Redesigning a nanobody against a PatA-like domain

The target is a PatA-like N-terminal domain-containing protein from Deferribacter.

Target sequence: MVRKVEHYWKSRSYIYLLRDGEKILNATGNVISRIGDIAVRKGYITENQLRKALEIQQKAPFIRLGEILVEQGFINERQLEEIINEQIKEALQLIDNWEYCNYEEKIL

Starting nanobody, numbered sequentially along the chain: DVQLVESGGGLVQPGGSLRLSCAASGRSVSDYLMGWFRQAPGKAREFVVAISSSGRTYDAVSLEGRFTISRDNAKNTVYLQINSLRPEDTAVYYCASKPEILRLFDYYSSDLAYWGQGTLVTVSS

All structures and binding changes here are computed predictions, not measurements.

What happens with leucine in place of the nanobody's Arg27 and asparagine in place of Phe105? Arg27, in CDR1, grazes the target's Ile107 and Leu108. Phe105, in CDR3, nestles among the target's Val5, Tyr16, Leu17, Leu18, Asn26, Ala27 and Thr28, with a backbone hydrogen bond to Arg64.

Prediction: A large loss, and the variant cannot be placed reliably on the target. A small polar group probably suits Phe105's mostly nonpolar site poorly, though this trial cannot separate the swaps.

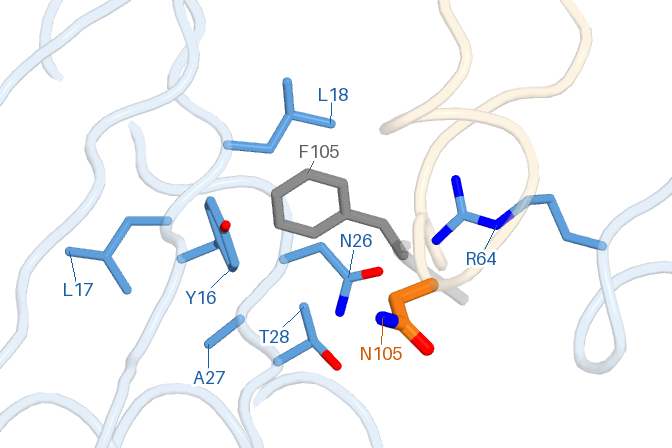
Asparagine in place of Phe105, laid onto the earlier pose near the target's Tyr16, Leu18 and Thr28, with the old side chain gray, the new one orange and target residues blue. Dashes in these pictures mark polar contacts in a single prediction; some don't hold up in repeat predictions, and the text doesn't count them.

How does phenylalanine fare in place of Arg27, which only brushes the target's Ile107 and Leu108?

Prediction: Essentially no change, so the starting design remains the current lead. The ring finds no lasting contact, suggesting that this position contributes little.

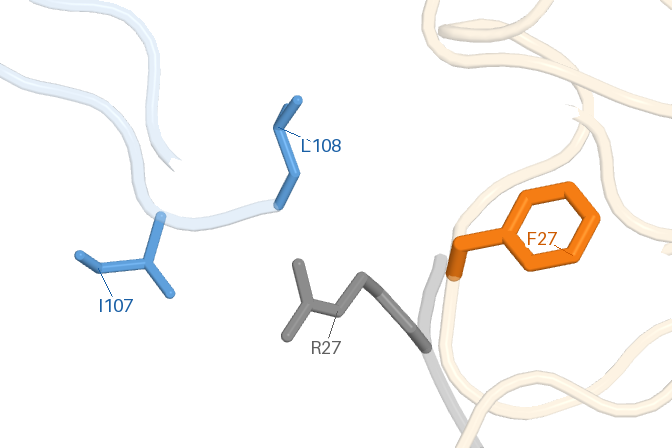
Phenylalanine in place of Arg27, with the target's Ile107 and Leu108.

What about leucine in place of Tyr108 in CDR3? The tyrosine lies against the target's Glu67, Glu77 and Leu80 and hydrogen bonds to Glu77.

Prediction: The variant ranks about level and is not kept. Leucine rests against the target's Arg64 instead. Either that compensates or the tyrosine's contacts are worth little.

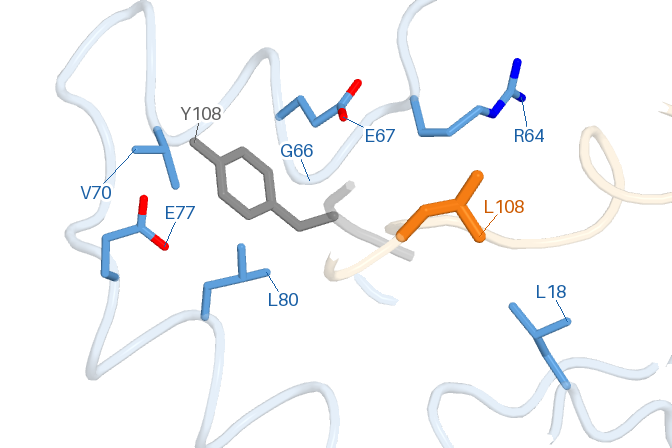
Leucine in place of Tyr108, with the target's Arg64, Glu67, Glu77 and Leu80.

What does leucine do in place of Phe105, whose ring meets the target's strands at Val5, Tyr16 to Leu18 and Asn26 to Thr28?

Prediction: The calculation disfavors it. Leucine keeps the backbone bond to the target's Arg64, but its side chain reaches only Leu18 and Thr28. Being hydrophobic is apparently not enough here without the breadth of a ring.

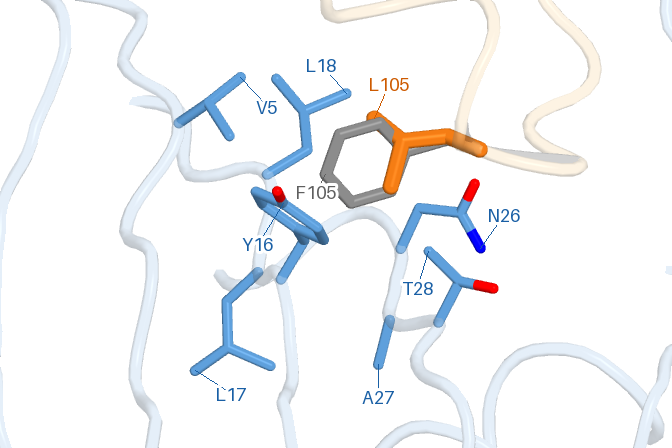
Leucine in place of Phe105, with the target's Val5, Tyr16, Leu18 and Thr28.

What follows from glutamine in place of Asp31 and tyrosine in place of Phe105? Asp31, in CDR1, forms a salt bridge with the target's Lys106, while Phe105 covers the strand surface around Leu18.

Prediction: The pair comes out behind. Glutamine makes no stable contact. Tyrosine preserves the ring's contacts except with the target's Val5, and the nanobody's Phe47 picks up the target's Ala60. The cost could lie in the missing charge pair, a poorly accommodated hydroxyl, or both.

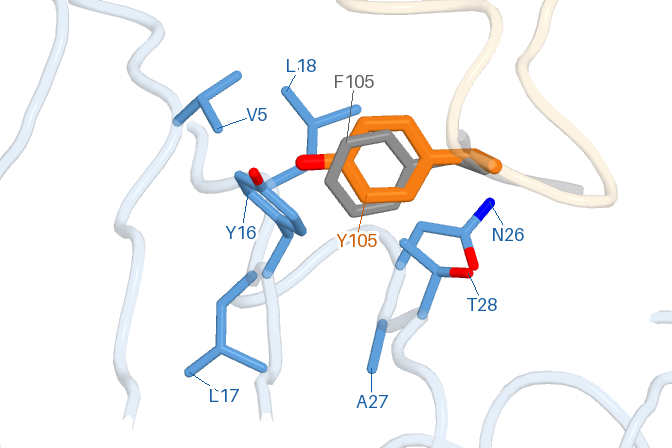
Tyrosine in place of Phe105, with the target's Val5, Tyr16, Leu18 and Asn26.

What is the effect of tryptophan in place of Tyr114, a CDR3 residue that just skims the target's Leu108?

Prediction: Little difference, and the swap is set aside. The larger ring has no consistent partner, probably because it sits at the fringe of the interface.

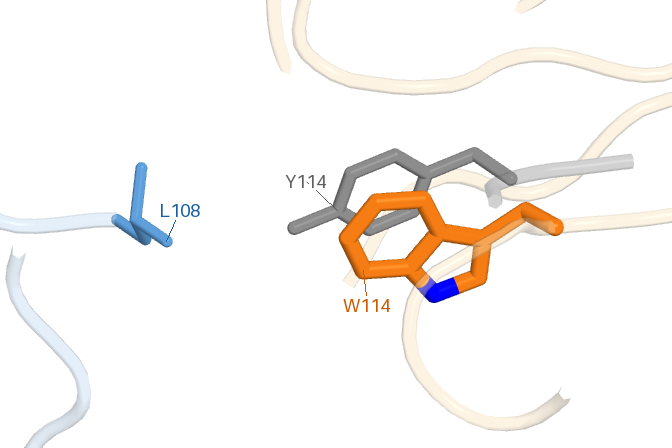
Tryptophan in place of Tyr114, with the target's Leu108.

How does CDR3 respond to methionine in place of Ile101 and tryptophan in place of Asp106? Ile101 touches the target's Val5, and Asp106 leans on its Ile35.

Prediction: A loss, even though the contacts widen. Methionine reaches the target's Val5, Lys106 and Leu108, while tryptophan meets Arg34 and Ile35 and makes a backbone hydrogen bond with Gly66. These contacts do not explain the result, and neither swap can be singled out.

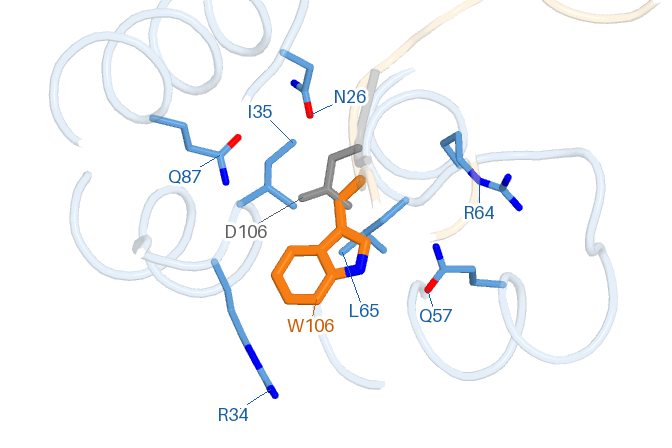
Tryptophan in place of Asp106, with the target's Arg34, Ile35 and Gln87.

What happens with serine in place of the nanobody's Tyr107? This CDR3 residue lies against the target's Leu18 and Asn26, with backbone hydrogen bonds to Asn26 and Arg64.

Prediction: The ranking holds roughly steady, and tyrosine stays. Serine retains the backbone bond to the target's Asn26, adds another hydrogen bond to it, and touches Ile35 and Ile84. The backbone may matter more here than the ring.

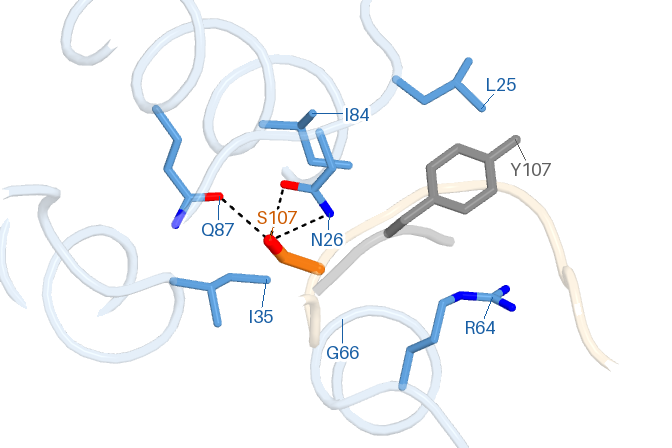
Serine in place of Tyr107, with the target's Asn26, Ile35 and Ile84.

What about tryptophan in place of Tyr58, which rests on the target's Pro61 from CDR2?

Prediction: A gain, making this the current lead. Tryptophan has the same partner. Proline rings stack well against aromatic faces, and the broader indole plausibly covers Pro61 more fully.

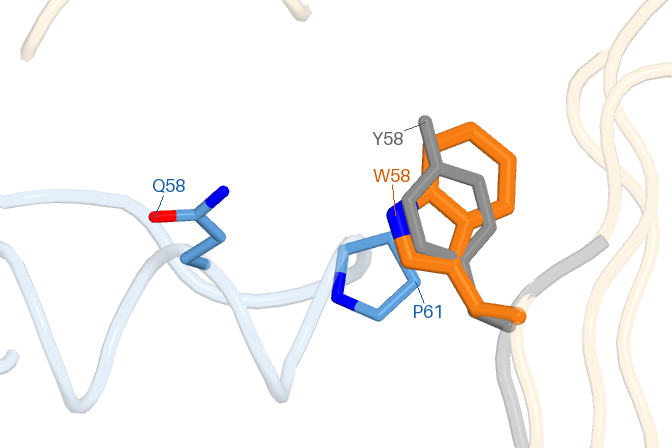
Tryptophan in place of Tyr58, with the target's Gln58 and Pro61.

How do tryptophan in place of Tyr108 and leucine in place of Ala113 fare together in CDR3? In the current lead's model, Tyr108 lies against the target's Arg64, and Ala113 has no regular partner.

Prediction: The pair comes out ahead, and both swaps carry forward. Tryptophan touches the target's Arg64 and Glu67. Leucine reaches the target's Phe62, as the framework's Phe47 now does too. A fuller enclosure of Phe62 could help, as could an indole beside arginine, but the credit cannot be divided.

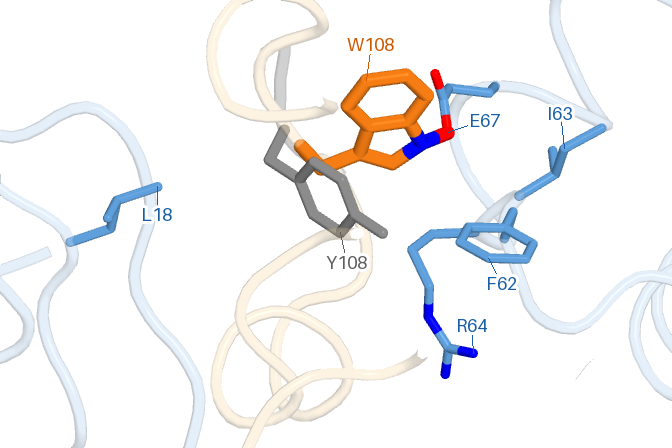
Tryptophan in place of Tyr108, with the target's Phe62, Arg64 and Glu67.

What does leucine do in place of Ala50, a CDR2 residue in faint contact with the target's Pro61 and Phe62?

Prediction: It is strongly disfavored by the calculation. Leucine presses against both residues, but the nanobody's Leu33 loses Pro61, Phe47 loses Phe62, and Asp106 loses a backbone bond with the target's Leu65. The extra bulk seems to crowd the site and displace its neighbors.

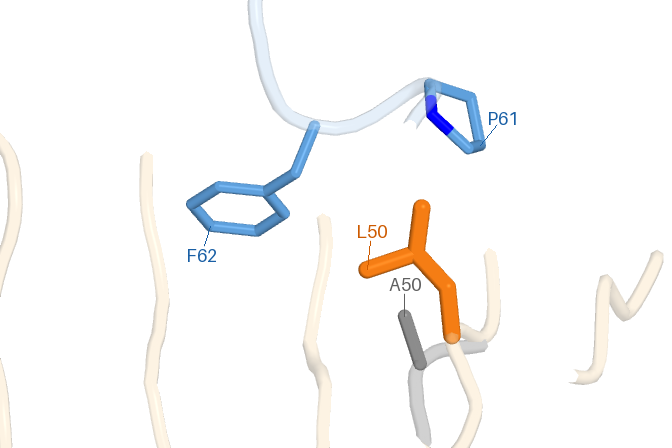
Leucine in place of Ala50, with the target's Pro61 and Phe62.

What comes of tyrosine in place of Ala96 and asparagine in place of Asp106, both in CDR3? Ala96 touches the target's Phe62. Asp106 now sits against the target's Ile35 and hydrogen bonds with the backbone of Ile35, Leu65 and Gly66.

Prediction: The variant ranks far worse. Tyrosine still meets the target's Phe62, and asparagine bonds to Asn26, Leu65 and Gly66. The nanobody's Phe37, Phe47 and Ala50 gain contacts, but Leu33 and Phe47 leave the target's Pro61, and Asp31 loses its salt bridge. This rearrangement suggests crowding by tyrosine, although removing Asp106's charge may also count.

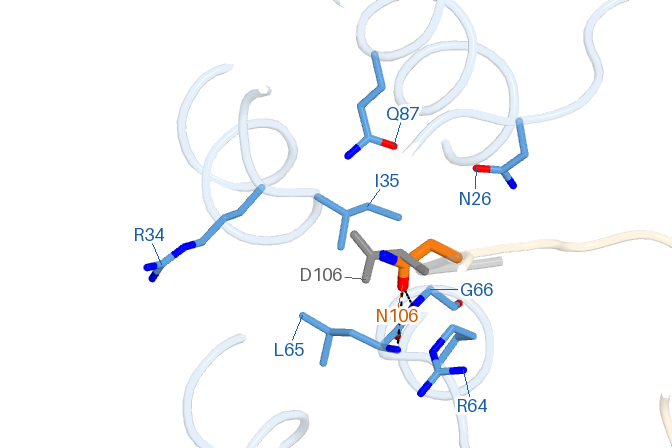
Asparagine in place of Asp106, with the target's Arg34, Ile35, Leu65 and Gly66.

What is the effect of tyrosine in place of Lys98? This CDR3 lysine lies along the target's Phe62 and hydrogen bonds to its backbone.

Prediction: The calculation favors it, and it joins the current lead. Tyrosine stays against Phe62 and bonds to the backbone of the target's Pro61 instead, while the nanobody's Trp108 lets go of Glu67. An aromatic neighbor likely suits Phe62 better than a flexible, charged chain.

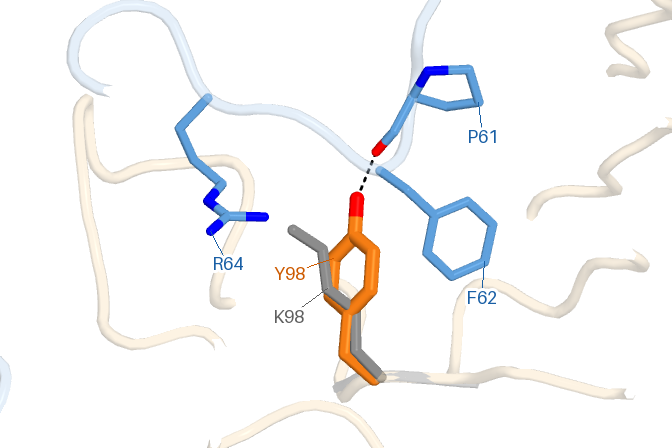
Tyrosine in place of Lys98, with the target's Pro61, Phe62 and Arg64.

How does glutamine fare in place of Ile101, which now contacts the target's Val5 and Lys106?

Prediction: A large loss. Glutamine keeps only Lys106. Farther along CDR3, Asp106 loses a salt bridge it has formed with the target's Arg34, and Tyr107 parts from Glu67. Isoleucine's branched, nonpolar contact with Val5 may help hold the loop in position.

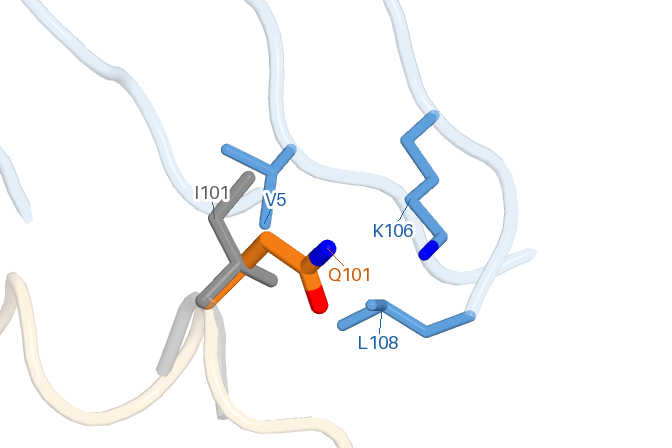
Glutamine in place of Ile101, with the target's Val5, Lys106 and Leu108.

What about phenylalanine in place of Tyr107? The tyrosine now rests among the target's Gly66, Glu67, Leu80 and Ile84, keeping its backbone bond to Asn26.

Prediction: Effectively a tie, and the current lead stands. Phenylalanine reproduces all those contacts, so the hydroxyl appears dispensable, in keeping with the earlier tolerance of serine.

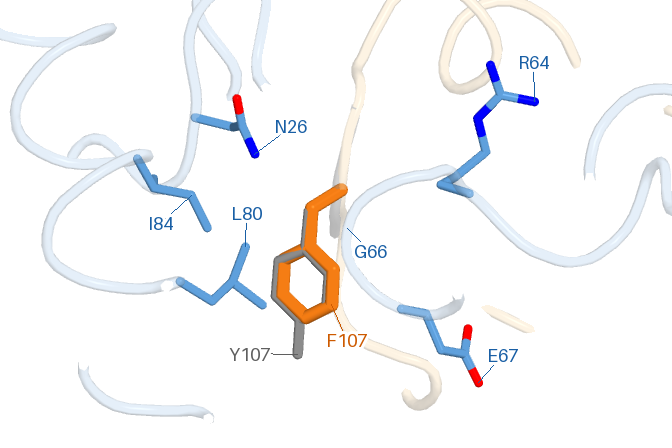
Phenylalanine in place of Tyr107, with the target's Asn26, Glu67, Leu80 and Ile84.

What happens with glycine in place of Leu33, the CDR1 residue lying against the target's Pro61 and Phe62?

Prediction: The variant comes out far behind. Glycine holds no contact of its own. The nanobody's Ala50 and Trp58 take up the target's Phe62, but Phe37 loses it, Phe47 trades Pro61 for Ile63, and Asp31's salt bridge disappears. Removing leucine probably takes a wall out of the pocket holding this target loop.

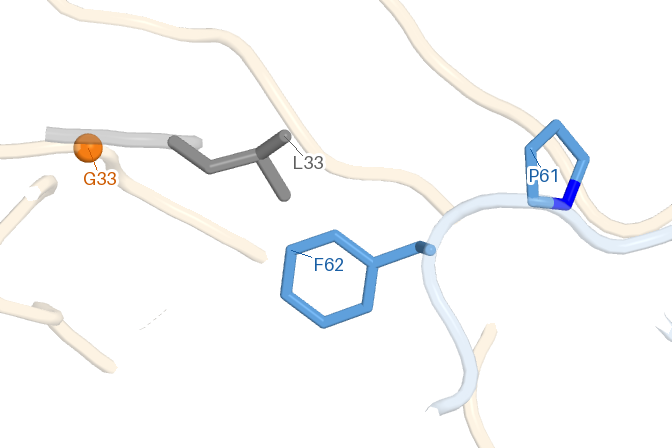
Glycine in place of Leu33, with the target's Pro61 and Phe62.

The best design overall carries Trp58, Tyr98, Trp108 and Leu113. It ranks far better than the start in the prediction, and its interface is modelled with confidence.

Final sequence: DVQLVESGGGLVQPGGSLRLSCAASGRSVSDYLMGWFRQAPGKAREFVVAISSSGRTWDAVSLEGRFTISRDNAKNTVYLQINSLRPEDTAVYYCASYPEILRLFDYWSSDLLYWGQGTLVTVSS

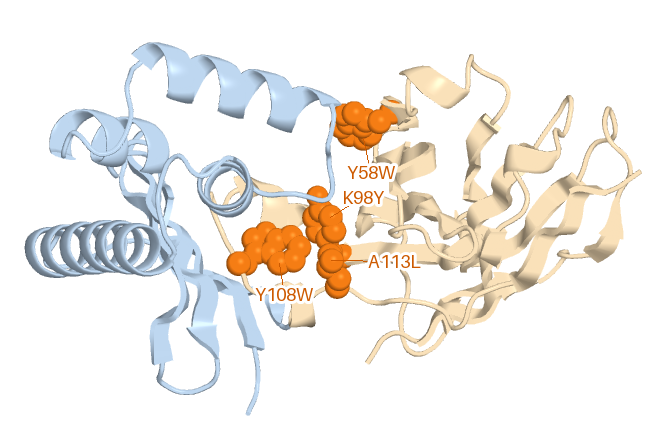
The final complex, with the target pale blue, the nanobody pale orange and the side chains that differ from the start as orange spheres.

The predictions favor a snug hydrophobic enclosure for the target's Pro61 and Phe62. That means broad aromatics at nanobody positions 58 and 98 and leucine at 33, supported by Phe37 and Phe47. Leu113 joins them, though it is favored only as a pair with Trp108. Position 50 is best left small, and possibly 96 too.

On the target's strands, the predictions favor a phenylalanine ring at nanobody position 105 and a branched nonpolar residue at 101. The acidic Asp31 and Asp106, facing the target's Lys106 and Arg34, look worth keeping, although neither is changed alone. Positions 27, 107, 108 and 114 tolerate the single swaps tried. The changes to avoid are shrinking residue 33 or 105, making 101 polar, and adding bulk where the pocket around Phe62 already seems full.